Nanobody design against a bacterial HicA family toxin

The nanobody covered a mostly helical patch of the toxin, together with the loop following that helix and a neighbouring strand and loop. The target belongs to the HicA family of type II toxin-antitoxin systems. No experimental measurements were used: all structures and binding effects are computational predictions.

Target sequence: MKLPRDLSGTEVARRLARHYGYRVTRTRGSHMTVTLTARGEDHQVTVPRHRDVRIGTLNAIIADVAAFLGLPKQAVCDTLFG

Starting nanobody: QVQLVESGGGLVQAGGSLRLSCAASGSTFGILSMGWYRQAPGKQRDFLAVIKIDGITYYADSVKGRFTISRDNAKNTAYLQMNSLKVEDTAVYYCAARLLRDYRKEYWGQGTQVTVSS

This is the structural model for those sequences.
């Protein structure tokens, strides 16, 4: 799975909103929380606000979203960056 | 707790077909997704296909058009129909599942061997 470099946290949040309906529900310091409500529960993901989200952090965000959605990481990666 | 048992593996000639089954038992209420993976000797485990509770499917590019995933919700069983098999499809095939209430945990079967001979 190949992940983009130079992606800001704001852009990650924007793509999660655009493709899956996540909404920013909290911003504190260097981090924001994006939330998707589905299946009667809220799934919350912390996204750093950095200009360059580290690849390890981006991978962890994708893994968490994929688990909640019941999809492989590659499917989520393809949707967000494809 | 959920237990997954794969079946349907075996020896098949290139160009042939096999249908794998993955039966889920135990606390199977609300299976979010069931999927298939494979692992050839010395290689990493590869994703093949997944089917979600709502019927949405996703396939790896390497198997699109040849493999079809389906599920029977009444039996808590997923199937992988494998057509036009090639020697490079030889691997242990694994079933995996996630539950709605415990989606962070992924359950795995023990695997079934598929061997494709030329």
């Amino acid at each position: 799975m190949k992940l983009p470099r130079d992606l800001s946290g704001t852009e990650v949040a924007r793509r999660l909103a655009r493709h899956y309906g996540y909404r920013v529900t909290r911003t504190r310091g260097s981090h924001m929380t994006v939330t998707l409500t589905a299946r009667g529960e809220d799934h919350q993901v912390t996204v750093p606000r950095h200009r360059d989200v580290r690849i390890g952090t981006l991978n962890a965000i994708i893994a968490d979203v994929a688990a909640f959605l019941g999809l492989p990481k590659q499917a989520v990666c393809d949707t967000l960056f494809g | 707790q959920v237990q997954l048992v794969e079946s349907g593996g075996g020896l098949v000639q290139a160009g042939g077909s096999l249908r794998l089954s993955c039966a889920a038992s135990g606390s199977t209420f609300g299976i979010l997704s069931m999927g298939w993976y494979r692992q050839a000797p010395g290689k990493q485990r590869d994703f093949l296909a997944v089917i979600k509770i709502d019927g949405i499917t996703y396939y790896a590019d390497s198997v699109k058009g040849r493999f079809t995933i389906s599920r029977d919700n009444a039996k808590n069983t997923a199937y992988l129909q494998m057509n036009s098999l090639k020697v490079e499809d030889t691997a242990v095939y694994y079933c995996a599942a996630r539950l709605l209430r415990d989606y962070r945990k992924e359950y795995w079967g023990q695997g079934t061997q598929v061997t494709v001979s030329s």

Residues were numbered sequentially along each chain, without an antibody numbering scheme. At the start, binder CDR1 lay against target R39 and G70, while CDR2 and framework F47 covered the target stretch from L69 to D78. CDR3 met target R39, H43, D64, A67 and F68. Every edit was in the binder, and each mutant was compared with the parent, the best design up to that point.

1. Mutant K52R; predicted target binding enhanced. This CDR2 lysine had hydrogen-bonded to the backbone of target L69 and rested against L71, and arginine did the same. Its longer reach and additional donors may have suited the backbone carbonyl, though the unchanged contacts did not explain the gain. K52R was carried forward.

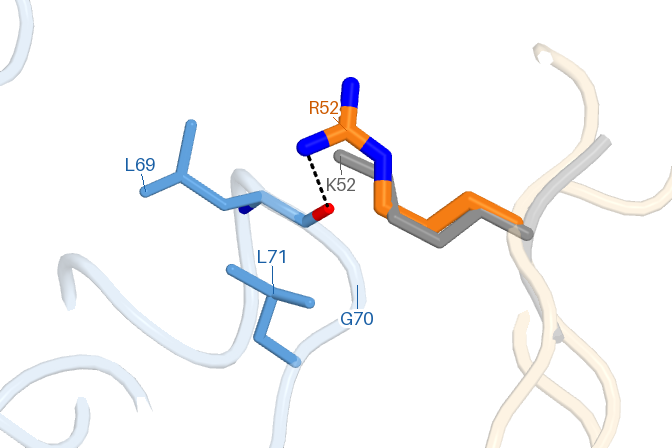
K52R beside target L69, G70 and L71, with the old side chain gray, the new one orange and target residues blue. Each close-up shows one of several predicted models, with close polar atoms joined by dashes; the text follows the consensus of the predictions, so the two can differ.

2. Flagging I53W with L100I — predicted to be tighter than the parent. In CDR2, I53 had made no steady contact, whereas tryptophan reached target R39, whose flat, charged end suits an aromatic ring. In CDR3, residue 100 traded target R39 for E41 and F68. Binder R101 gained a salt bridge to target E41, and binder I31 a backbone hydrogen bond to R39, which binder L32 released. Neither edit could be credited alone, and both entered the parent.

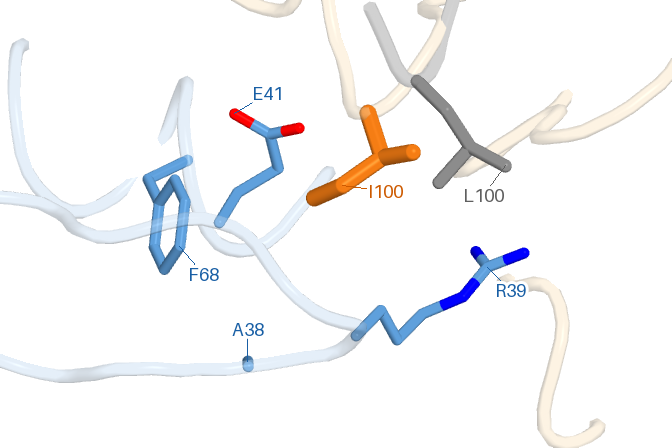
L100I with target A38, R39, E41 and F68.

3. In the S33T variant, the modelled bond with the target was far weaker than in the parent. Like serine, this CDR1 threonine touched target G70. However, binder L32 moved from target L69 to R39, and the hydrogen bonds from binder I31 to target R39 and binder Y58 to target D78 disappeared. New contacts from binder V50 and R52 did not compensate. The extra methyl group probably fitted poorly in this pose.

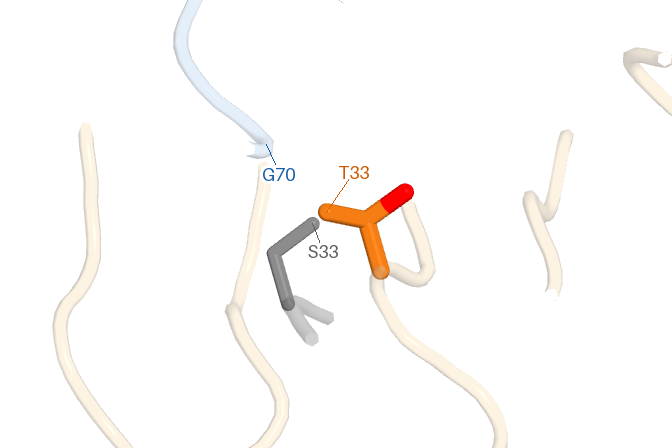
S33T next to target G70.

4. Mutant R52Y, Y58W and R101Y; predicted binding greatly diminished. The complex could not be modelled reliably, so the new contacts were unknown. The replaced side chains had supplied hydrogen bonds to target L69 and D78 and the salt bridge to E41. Losing those polar groups while adding bulky rings was a plausible cause, with no single edit isolated.

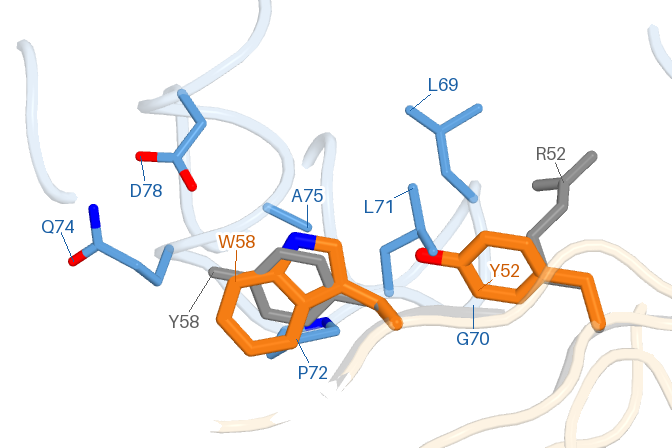
Y58W and R52Y laid onto the parent's pose, near target L69, L71, P72, A75 and D78.

5. Flagging S33T with I100L — expected to be much looser than the parent. Binder T33 stayed on target G70, and the surrounding contacts changed as in mutant 3. Leucine at 100 left target E41 and F68 for R39. Since S33T alone had been very costly, the leucine's share could not be judged.

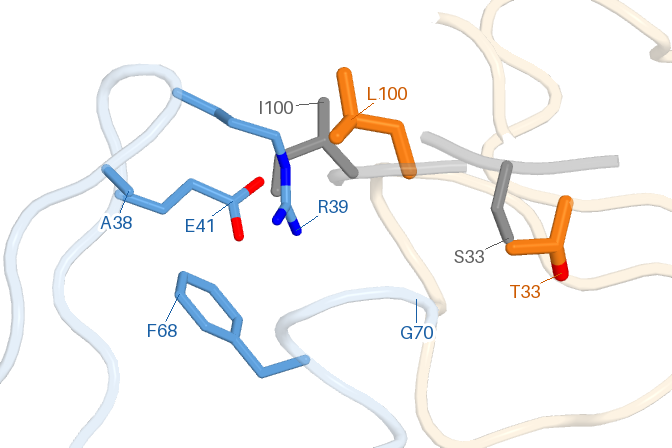
I100L and S33T with target R39, E41, F68 and G70.

6. In the W53I, I100E variant, the computed bond was weaker than in the parent. Residue 53 lost its hold on target R39, and binder E100 lay against R39 instead of E41 and F68. The pose shifted, breaking the binder's I31 hydrogen bond and R101 salt bridge. An acid near target E41 may have been repelled, but removal of the tryptophan could equally have mattered.

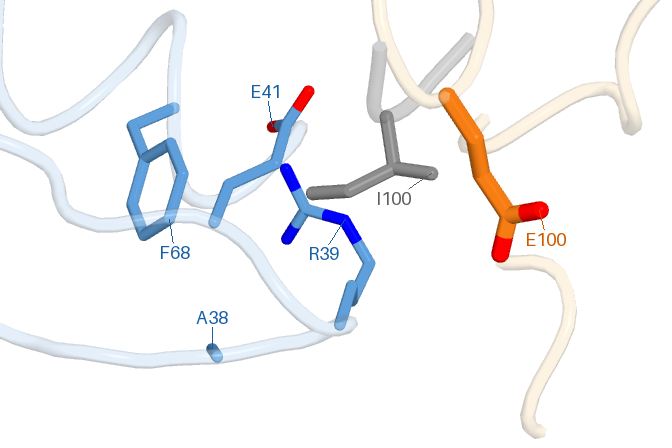
I100E among target A38, R39, E41 and F68.

7. Mutant R98I, I100L and R101H; predicted binding sharply diminished. No dependable placement emerged. In the parent, these CDR3 residues had covered target A67, E41 and F68. Histidine is shorter than arginine and usually neutral, so it was unlikely to preserve the E41 salt bridge, although any of the edits could have contributed.

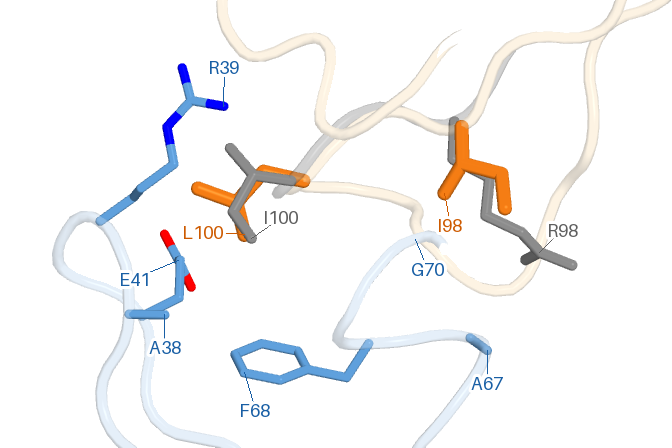
I100L and R98I near target R39, E41, A67 and F68.

8. Flagging Y58V — probably looser than the parent, as modelled. The CDR2 tyrosine had lain over target P72 and A75 and hydrogen-bonded to D78. Valine only grazed target L71, P72 and A75, and binder I31 lost its bond to R39. Valine apparently lacked the reach and flat face to cover the proline.

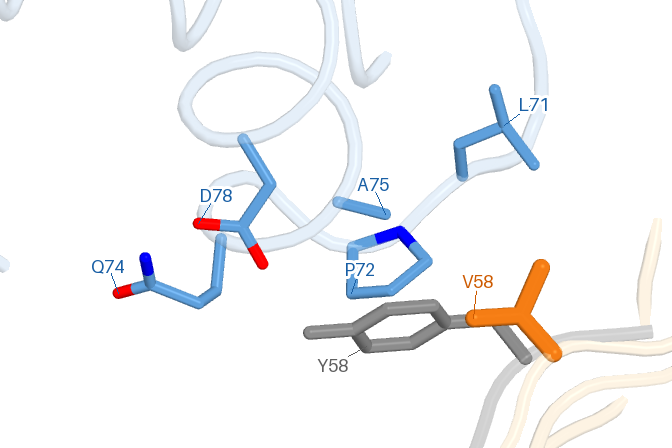
Y58V opposite target L71, P72, A75 and D78.

9. In the Y58W, I100T variant, the predicted bond was weaker than in the parent. Tryptophan covered target P72, Q74 and A75 but made no hydrogen bond to D78. The smaller, polar threonine left target E41 and F68 for R39, and binder R101 lost its salt bridge. A larger ring was thus accommodated, but the cost could not be divided between the edits.

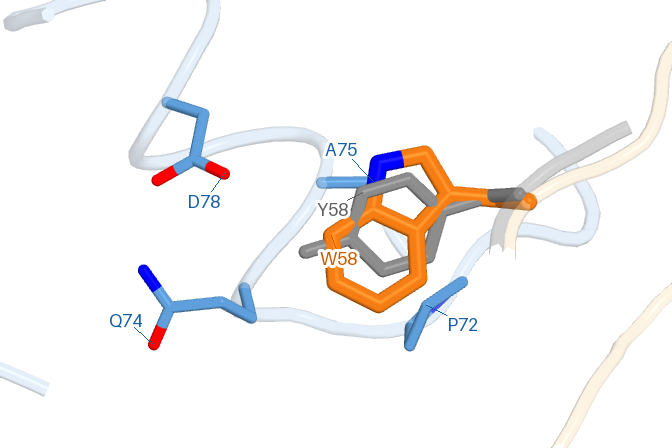
Y58W with target P72, Q74, A75 and D78.

10. Mutant I31Y; predicted binding diminished. This CDR1 isoleucine had bonded to target R39 through its backbone, while tyrosine made no steady contact. Binder L32 also lost target L69, and binder I100 lost F68. Since tyrosine has the same backbone atoms, the side chain probably acted by influencing how the loop sat.

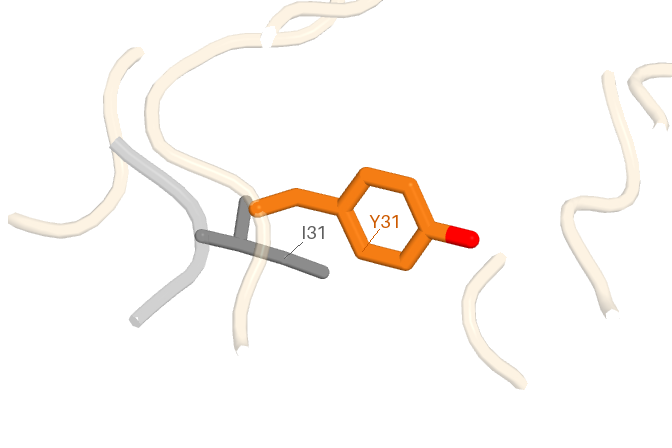
I31Y, with no target residue close enough to be drawn.

11. Flagging L32F — predicted to be far looser than the parent. Phenylalanine kept this CDR1 leucine's contacts with target L69 and G70 and added R39, but the hydrogen bond from binder I31 to R39 vanished. The rigid ring may have crowded the loop, showing that an added contact need not help.

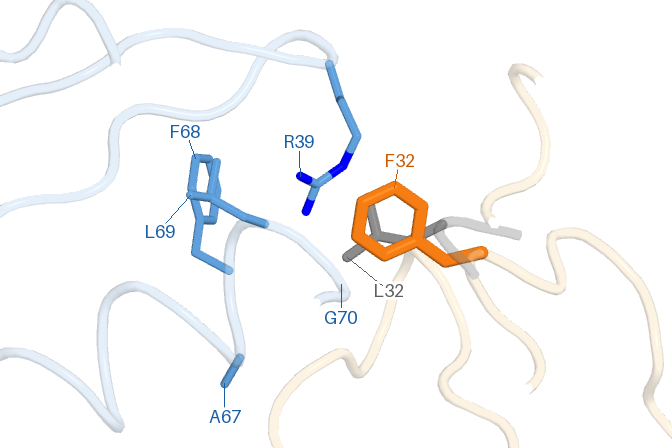
L32F among target R39, F68, L69 and G70.

12. In the L32P, S33G, I100V variant, the modelled bond was much weaker than in the parent. Proline and glycine only brushed the target around G70, and valine kept target E41 but not F68. Binder Y103 gained a hydrogen bond to target D64, while binder I31 lost its own to R39. The smaller side chains probably left gaps, and proline and glycine may also have reshaped CDR1.

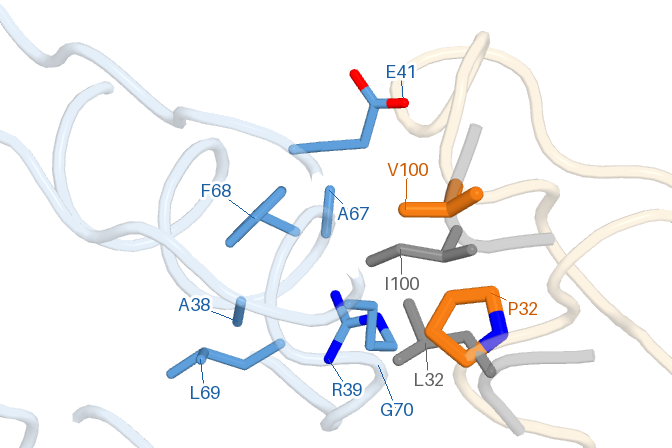
I100V and L32P near target E41, F68, L69 and G70.

13. Mutant I31R; predicted binding greatly diminished. The binder's position became uncertain, leaving no contacts to interpret. A positive charge near target R39 may have been unfavorable. Because neutral tyrosine had also fared worse, a role for isoleucine in shaping the loop fitted both results better.

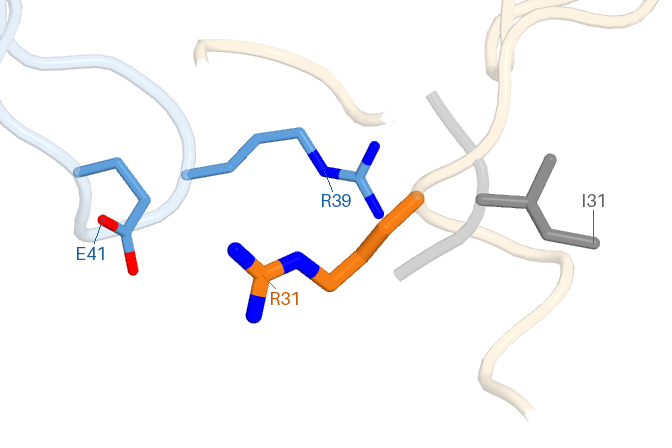
I31R laid onto the parent's pose, near target R39 and E41.

14. Flagging S33N with I100G — expected to be far looser than the parent. No trustworthy complex was obtained. Asparagine added bulk where serine had met target G70, and glycine removed the side chain that had touched target E41 and F68. Either could have unsettled the interface.

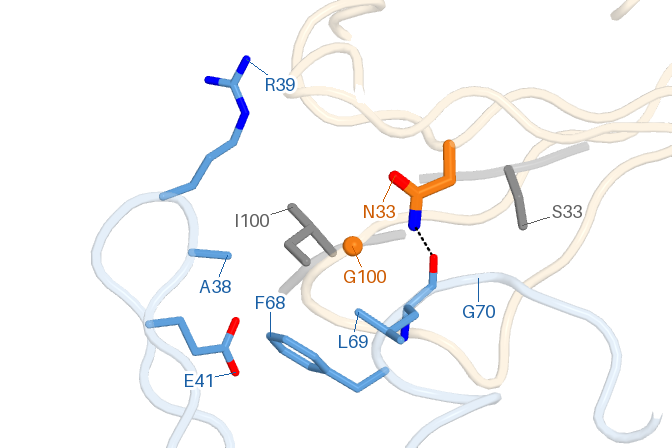
I100G and S33N with target E41, F68, L69 and G70.

15. In the L32A, Y58L variant, the computed bond was far weaker than in the parent. Alanine gave up target L69 and G70 and scarcely reached R39. Leucine kept target P72 but lost A75 and D78. Binder W53 gained target L69 and binder I100 a backbone bond to R39, but the I31 bond was lost. Reduced coverage at both edited sites was the likely cost.

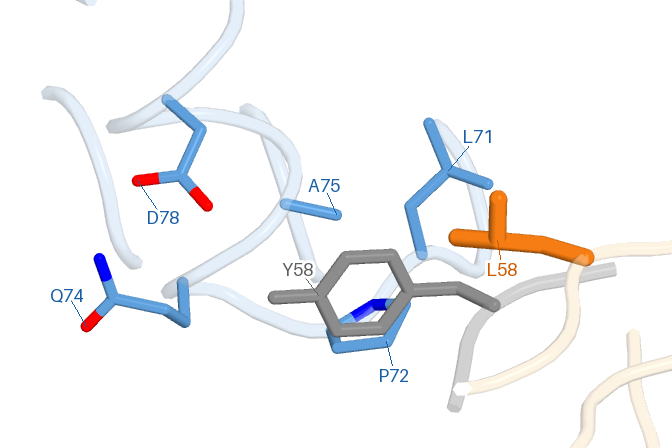
Y58L facing target L71, P72, A75 and D78.

16. Mutant S33T, R104W and E106Q; predicted binding enhanced. In CDR3, residue 104 exchanged a salt bridge with target D64 for a broad contact across A63, D64 and A67, where small alanines leave room for a ring. Residue 106 made no steady contact before or after. The pose shifted: binder T33 moved from target G70 to L69, binder L32 moved to F68, and binder F29 gained a backbone bond to R39. Binder R52 released the target L69 backbone and bonded to that of Y20. The new pose may explain why threonine was now tolerated, though no edit's contribution was isolated. All three were kept.

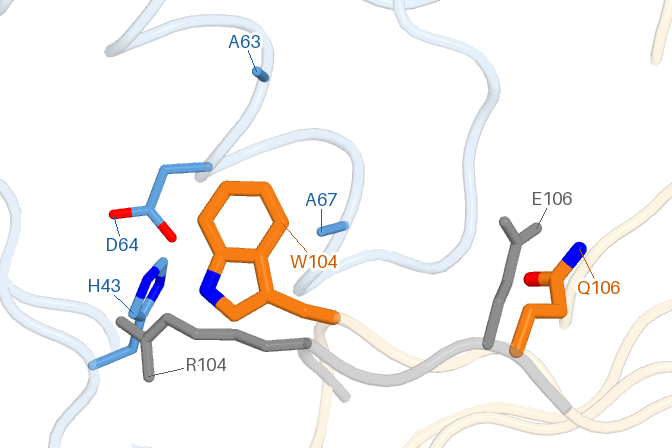
R104W and E106Q with target H43, A63, D64 and A67.

Mutant 16 was the best design overall, carrying S33T, K52R, I53W, L100I, R104W and E106Q. It was predicted to bind far better than the start, with a confidently modelled interface.

Final nanobody: QVQLVESGGGLVQAGGSLRLSCAASGSTFGILTMGWYRQAPGKQRDFLAVIRWDGITYYADSVKGRFTISRDNAKNTAYLQMNSLKVEDTAVYYCAARLIRDYWKQYWGQGTQVTVSS

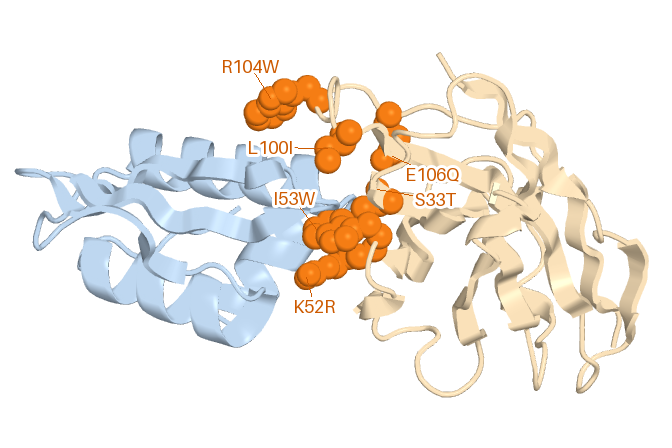
The final complex, with the target pale blue, the binder pale orange and side chains that differ from the start as orange spheres.

The predictions favored aromatic cover for this target's exposed nonpolar surface. In the final design, binder W53 lay against target L36, A38, R39, F68 and L69. Binder Y103 and W104 covered the helix around target D64 and A67, with Y103 hydrogen-bonding to H43 and D64. Tyrosine was preferred at binder 58, where it ended against target Y20 and L71 without its D78 bond, while binder F47 and V50 covered the target loop from G70 to P72.

The favored polar anchors were binder R101 paired with target E41, binder R52 and R98 bonded to the target backbone, and the CDR1 backbone bonded to target R39. Medium-sized aliphatic residues suited binder 31, 32 and 100, and a small hydroxyl side chain suited 33, with threonine favored only alongside R104W and E106Q. The predictions argued against larger residues at 31 or 32 and valine at 58. Less certainly, because those edits came in combinations, they also argued against shrinking 32, making 100 small or acidic, and removing the interface arginines at 52, 98 and 101.